# Fitting a minibinder to the cystatin domain of histidine-rich glycoprotein

An arginine stood out on the strands of the target, the cystatin domain of human histidine-rich glycoprotein: a long, charged side chain set among phenylalanines, valines and aspartates. A 91-residue helical minibinder lay across this surface, and a script mutated it in successive trials, each starting from the best design so far, called the working design. All structures and binding outcomes described here were predicted by computer rather than measured.

Target sequence: NTKDSPVLIDFFEDTERYRKQANKALEKYKEENDDFASFRVDRIERVARVRGGEGTGYFVDFSVRNCPRHHFPRHPNVFGFCRADLFYDVEALDLESPKNLVINCEVFDPQEHENING

Starting binder sequence: MKQSKEEIIENLIDLAKFFFGLDEEEAKELGKKLKESKDKSVDELLKILKSFADEAEKKEAKKPKNKKKLFFLKIFSRVFKFLKKMYKKYN

In silico complex, binder last:
Amino acid sequence: NTKDSPVLIDFFEDTERYRKQANKALEKYKEENDDFASFRVDRIERVARVRGGEGTGYFVDFSVRNCPRHHFPRHPNVFGFCRADLFYDVEALDLESPKNLVINCEVFDPQEHENING
Amino acid sequence: MKQSKEEIIENLIDLAKFFFGLDEEEAKELGKKLKESKDKSVDELLKILKSFADEAEKKEAKKPKNKKKLFFLKIFSRVFKFLKKMYKKYN
């Protein structure tokens, strides 16, 4: 087996480099989750890359924020968190076409929870 | 050019900090468990990591204030499968 390379892990400080990947992942999520139609990528919080002889994985943590088309200034933001996992073969030429892309998101609204608990 | 068991253990600790958001005490606890088992296979080390994540998820589920950490713990099984694939040749 000529692909017996070490497993290398990188943690990126310049996480904004991966905003395009986060955007692509969120758009995929919206195709099956209409509740997220008005959400936009907010911050790219953490990015890790794991490389080896079997391929490469990128793990992108990002926040999302509700951005309604008709915006009134009085309403609080509703936000959530997403994890996008992008997998590439060793033959991949760029990051635009992952072999597999899996995304999970969860909504968090602290103002709604505060009113209920109060 | 194979990685040493010590290097693999440090990688797993670093990944756990990333995936679970471990604080310093939690990272030290995981590190101790992994280092005590450094003579075992990488598959055994990954099982230790999985067990640690499962226990952390149960504890976090009782404290829903940290929804972000619980979210990441719940999806760890997907990352675990990927890690098993990447380290397969070290067993």
């Amino acid at each position: 087996n000529t692909k017996d390379s070490p497993v290398l892990i990188d943690f990126f400080e310049d996480t904004e480099r991966y905003r395009k990947q986060a955007n692509k992942a969120l758009e995929k999520y919206k195709e099956e989750n209409d509740d997220f139609a008005s959400f936009r990528v907010d911050r790219i919080e953490r990015v890790a890359r794991v490389r080896g002889g079997e391929g490469t994985g990128y793990f992108v943590d990002f926040s999302v924020r509700n951005c309604p088309r008709h915006h009134f200034p009085r309403h609080p933001n509703v936000f959530g968190f997403c994890r996008a996992d992008l997998f590439y073969d060793v033959e991949a030429l760029d990051l635009e076409s992952p072999k597999n892309l899996v995304i999970n998101c969860e909504v968090f609204d602290p103002q709604e929870h505060e009113n209920i608990n109060g | 050019m194979k990685q040493s068991k010590e290097e693999i253990i440090e990688n797993l600790i670093d990944l756990a900090k990333f995936f679970f958001g471990l604080d310093e005490e939690e990272a030290k606890e995981l590190g101790k468990k992994l280092k005590e088992s450094k003579d075992k296979s990488v598959d055994e080390l990954l099982k230790i990591l999985k067990s640690f994540a499962d226990e952390a998820e149960k504890k976090e589920a009782k404290k829903p204030k940290n929804k972000k950490k619980l979210f990441f713990l719940k999806i760890f099984s997907r990352v675990f499968k990927f890690l098993k694939k990447m380290y397969k040749k070290y067993n």

That arginine, the target's Arg83, lay against Phe19 from binder helix 1 and against Phe71, Phe72 and Ile75 from binder helix 4. Helix 1 also covered the target's Ile9 and Phe11, while helix 4 ran from the target's Phe108 to its Val50 and Glu54.

## The two helices on the sheet

The first trial put proline in place of the binder's Lys67, which rested on the target's Phe108 near the start of helix 4. Predicted binding was essentially unchanged, and the mutation was not kept. Proline still touched Phe108 and also reached the target's His113 and Ile116, but the binder's Arg78 lost its polar links to the target. The gains and losses may have cancelled.

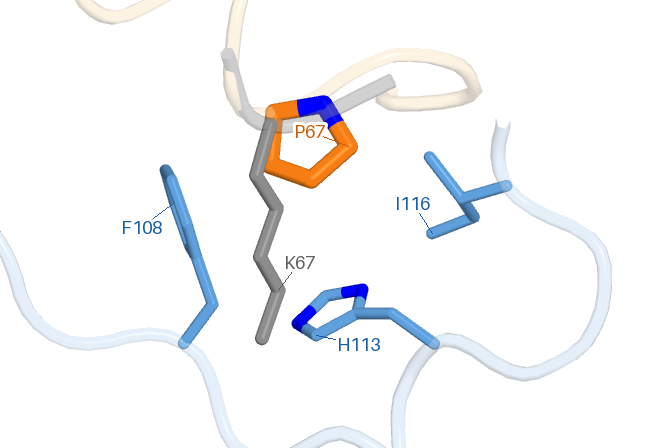
Proline (orange) in place of the binder's Lys67 (gray), with the target's Phe108, His113 and Ile116 in blue. Each close-up shows one of several predicted models, with close polar atoms joined by dashes; the text goes by what most predictions agree on, which may be fewer bonds.

Next came arginine in place of the binder's Phe18, whose ring lay among the target's Phe11, Arg46, Val47, Ala48 and Phe59. The modelled interaction got weaker, so phenylalanine stayed. Arginine formed a salt bridge with the target's Glu13, but of the old packing partners it retained only Phe11. A flexible, charged chain was probably a poor filler for this largely nonpolar patch.

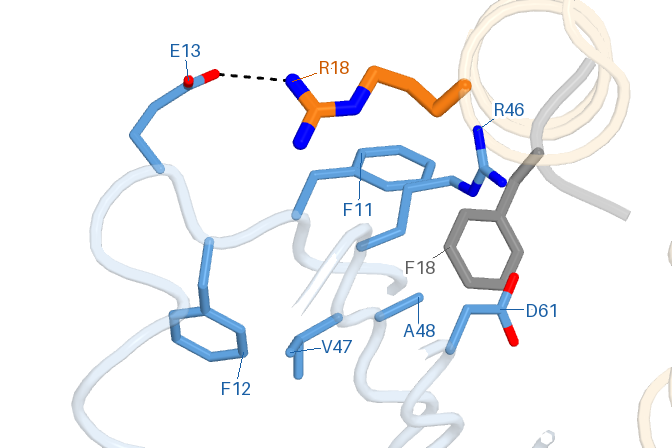
Arginine in place of the binder's Phe18, with target residues including Phe11, Glu13, Arg46, Val47 and Ala48.

Serine was then tried in place of the binder's Val79, a helix 4 residue that only grazed the target's Phe59 and Arg83. This variant came out ahead in the prediction and became the working design. Serine itself merely brushed the target's Phe59 and Asp85, but the binder's Phe18 and Phe19 gained backbone hydrogen bonds to Arg83. Removing the branched valine may have let the helices settle more comfortably around that arginine.

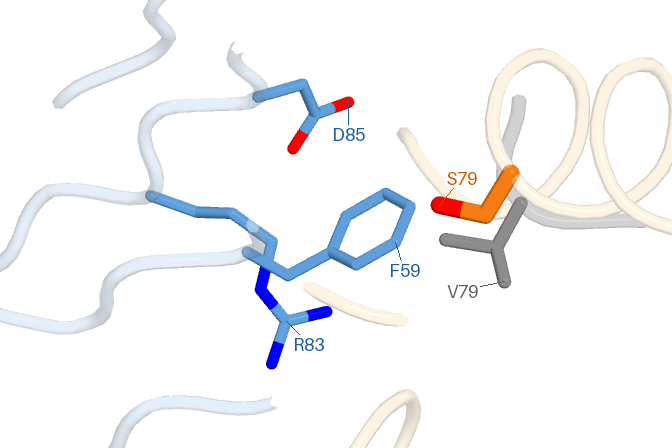
Serine in place of the binder's Val79, with the target's Phe59, Arg83 and Asp85.

## Along helix 4

The fourth trial combined two binder mutations: asparagine in place of Lys65, a loop residue skimming the target's Asn115, and tyrosine in place of Lys89, which lay loosely by the target's Lys3, Ser5 and Gly53. The prediction hardly moved, and neither was retained. Asn65 found no lasting partner, while Tyr89 leaned on the target's Thr2 and Lys3. Contact with this probably mobile end of the chain may have been worth little.

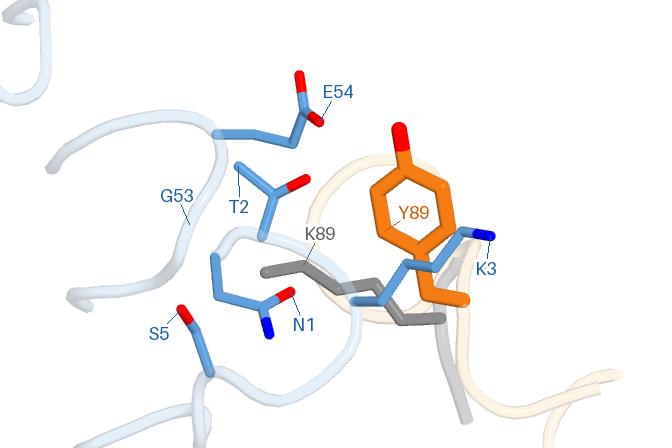
Tyrosine in place of the binder's Lys89, with target residues including Thr2, Lys3, Ser5 and Gly53.

Another pair followed: leucine in place of the binder's Phe72, which pressed against the target's Phe81 and Arg83, and isoleucine in place of the binder's Lys85, which touched the target's Glu54. Together they were predicted to boost binding slightly, and both entered the working design. Leucine made only light contact with the target's Arg46, Phe81 and Arg83, isoleucine stayed beside Glu54, and the binder's Phe71 gained contact with Phe81. The smaller leucine may have made room for its neighbour, though neither mutation was tested alone.

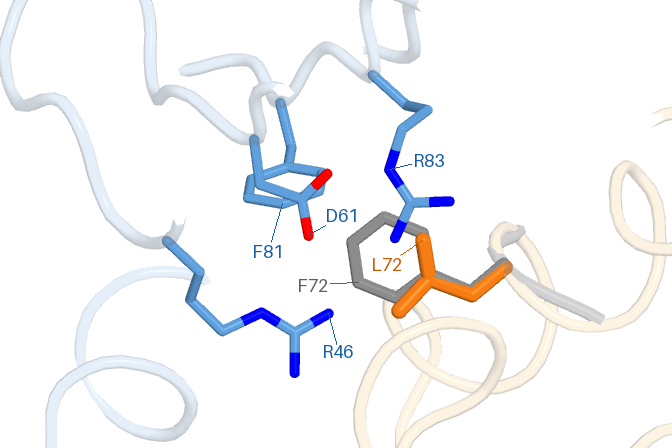
Leucine in place of the binder's Phe72, with the target's Arg46, Asp61, Phe81 and Arg83.

The sixth trial put tryptophan in place of the binder's Arg78, which lay against the target's Val102 and had lost its salt bridge to the target's Asp85 when Ser79 arrived. The modelled interaction got stronger, and tryptophan was carried forward. Its ring also rested on Val102, while the binder's Ser79 now met the target's Phe59 and hydrogen-bonded to Asp85. Removing arginine may have freed that aspartate to pair with the serine.

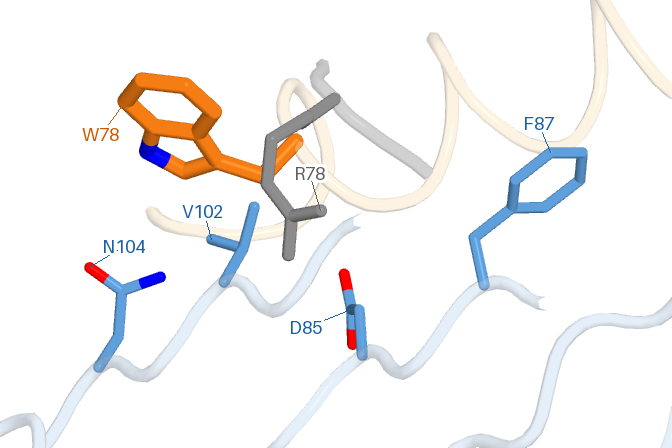
Tryptophan in place of the binder's Arg78, with the target's Asp85, Phe87, Val102 and Asn104.

At the end of helix 4, glutamine went in place of the binder's Tyr90, which had glancing contact with the target's Ser5, Pro6 and Val7. Predicted binding held level, so tyrosine remained. Glutamine made a hydrogen bond to the backbone of Ser5, but at the rim of the interface such a bond probably offered little over bonding to water.

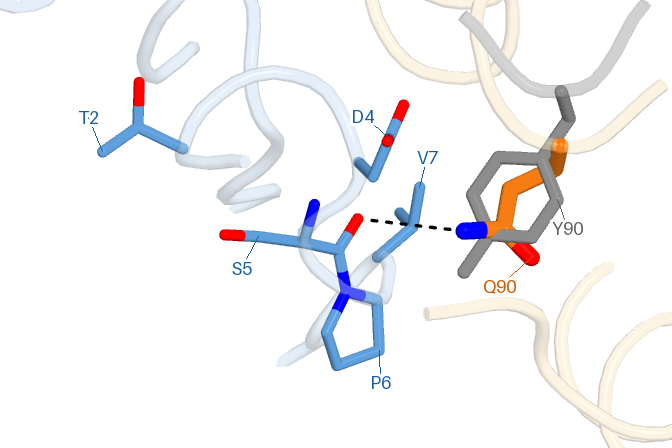
Glutamine in place of the binder's Tyr90, with target residues including Ser5, Pro6 and Val7.

The eighth trial put asparagine in place of the binder's Trp78, removing the ring that lay on the target's Val102. The two designs came out about even in the prediction, and the working design kept tryptophan. Asparagine scarcely reached the target's Asp85, Val102 and Asn104. That so small a residue could match tryptophan suggested that the earlier gain owed more to losing arginine than to adding a ring.

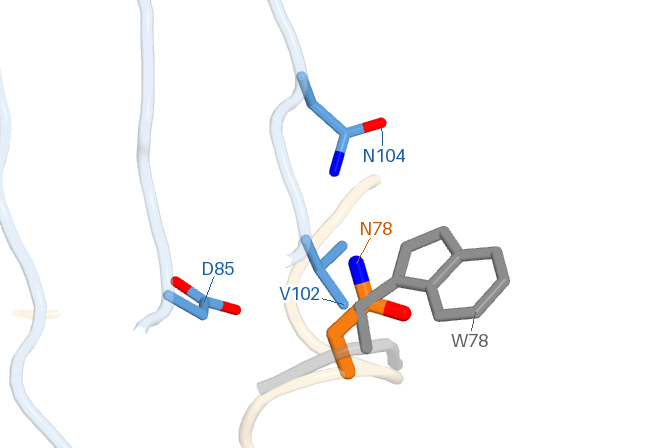
Asparagine in place of the binder's Trp78, with the target's Asp85, Val102 and Asn104.

## Around the target's Val7 and Val50

Asparagine in place of the binder's Trp78 was tried again, now with asparagine in place of the binder's Gln3, which touched the target's Pro6 and Val7 and hydrogen-bonded to the Val7 backbone. The modelled interaction was about as strong as before, and the pair was set aside. Asn3 preserved the hydrogen bond and the Pro6 contact but no longer packed against Val7, while Asn78 again sat loosely. The shorter amide apparently sufficed at position 3.

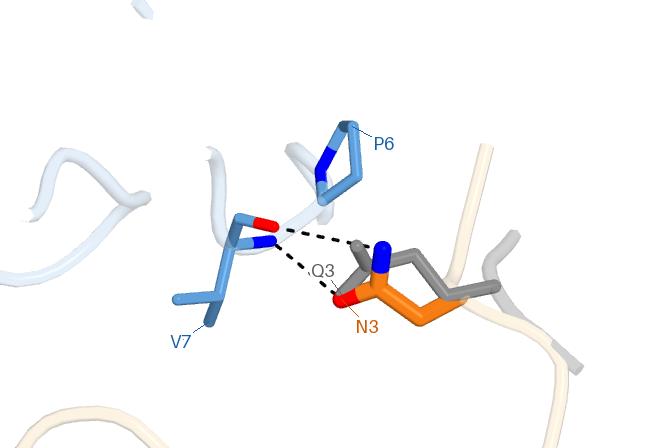
Asparagine in place of the binder's Gln3, with the target's Pro6 and Val7.

The tenth trial set tyrosine in place of the binder's Met86, which nestled among the target's Val50, Arg51, Gly55, Thr56 and Phe87. The mutation was predicted to diminish binding and was dropped. Tyrosine kept Val50 and Phe87, reached the target's Val7 and hydrogen-bonded to the backbone of its Gly57, but gave up methionine's other partners. A rigid ring with a polar tip probably fitted this spot less well than an aliphatic chain.

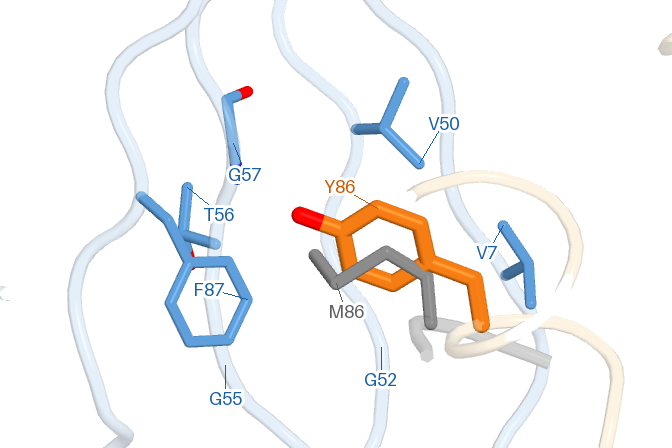
Tyrosine in place of the binder's Met86, with target residues including Val7, Val50, Gly57 and Phe87.

Phenylalanine was next put in place of the binder's Met1, which only brushed the target's Asp4. This made no appreciable difference to predicted binding, and methionine stayed. The new residue hydrogen-bonded to Asp4 through its backbone, and its ring seemingly found no surface to cover.

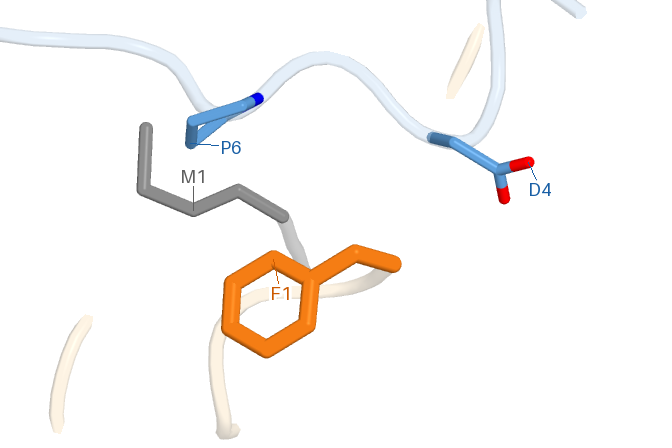
Phenylalanine in place of the binder's Met1, with the target's Asp4 and Pro6.

## The margins of the sheet

The twelfth trial introduced tryptophan in place of the binder's Asp14, which touched the target's Phe11, and tryptophan in place of the binder's Lys68, which lay along the target's Phe81 and Phe108. The variant came out behind in the prediction and was discarded. Trp14 stayed on Phe11, and Trp68 added contacts with the target's Gly80, His113 and Ile116. However, the binder's Asn11 and Leu72 lost their packing against the target's Ile9 and Phe81, respectively, and its Phe19 lost the backbone bond to the target's Arg83. The added bulk may have unseated the helices, although the effect could not be assigned to either tryptophan.

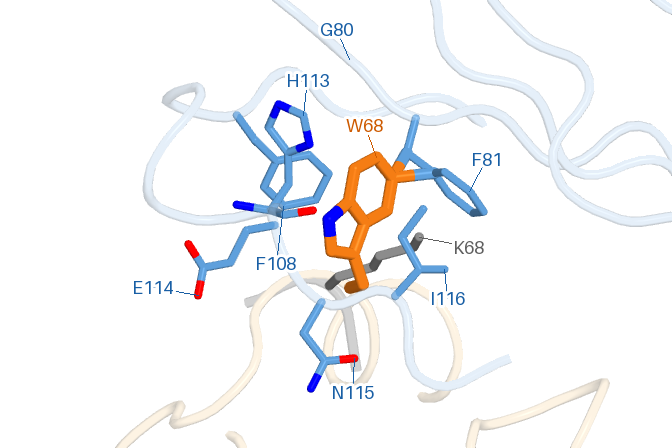
Tryptophan in place of the binder's Lys68, with target residues including Gly80, Phe81, Phe108, His113 and Ile116.

In helix 1, glutamine then went in place of the binder's Asn11, which rested on the target's Ile9. The modelled interaction got slightly stronger, and glutamine joined the working design. It held on to Ile9 and added a hydrogen bond to the backbone of the target's Val7. Its extra methylene group probably made it easier to do both at once.

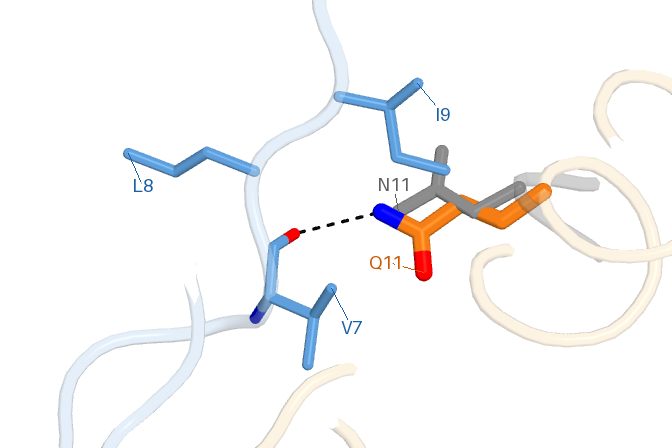
Glutamine in place of the binder's Asn11, with the target's Val7, Leu8 and Ile9.

The fourteenth trial paired phenylalanine in place of the binder's Gly21, a loop residue with no stable target contact, with isoleucine in place of the binder's Met86, then touching the target's Val50, Thr56 and Phe87. Predicted binding stayed much the same, and neither was adopted. Phe21 reached the target's Arg46 and Ile86 kept Val50 and Phe87, but the backbone bonds from the binder's Phe18 and Phe19 to the target's Arg83 disappeared. Isoleucine seemed tolerable, though one mutation could have masked the other.

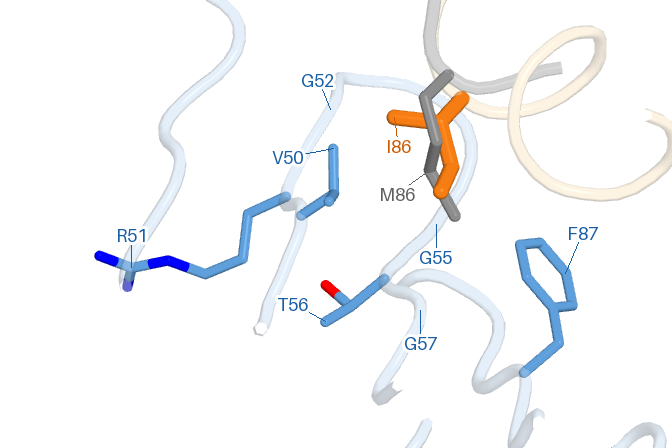
Isoleucine in place of the binder's Met86, with target residues including Val50, Thr56 and Phe87.

## The interface as a whole

The best design was the one from the thirteenth trial, carrying Gln11, Leu72, Trp78, Ser79 and Ile85. It came out far ahead of the starting binder in the prediction, and its interface was modelled with confidence.

Final binder sequence: MKQSKEEIIEQLIDLAKFFFGLDEEEAKELGKKLKESKDKSVDELLKILKSFADEAEKKEAKKPKNKKKLFLLKIFSWSFKFLKIMYKKYN

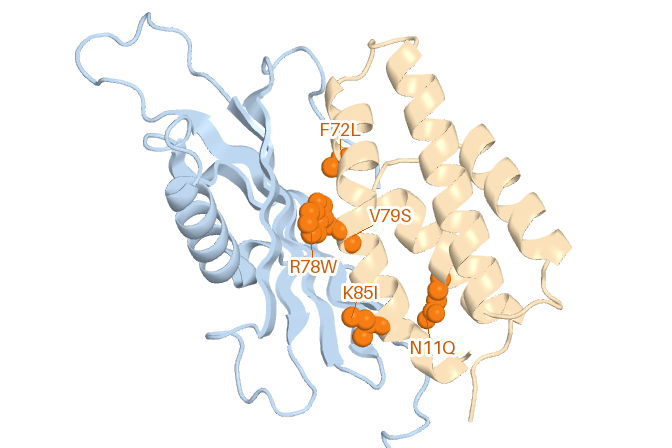
The final complex, with the target in pale blue, the binder in pale orange and the side chains that differ from the start as orange spheres.

The predictions favored a binder that covered the target's sheet with nonpolar side chains. The clearest cases were an aromatic ring at binder position 18, against the target's Phe11 and Phe59, and an aliphatic chain at position 86, against the target's Val50 and Phe87. The binder's Leu15, Phe19, Phe71, Ile75 and Phe82 extended this surface but were never varied, and its Leu72 and Ile85 were modestly favored as a pair.

Around the target's Arg83 and Asp85, the predictions preferred a small, polar serine at binder position 79 and an uncharged residue, large or small, at 78. At position 11 they leaned toward an amide long enough to reach the target's backbone while still covering its Ile9. They disfavored arginine at binder position 18, tyrosine at 86 and paired tryptophans at 14 and 68, and gave little reward for extra contacts with the tips of the target chain.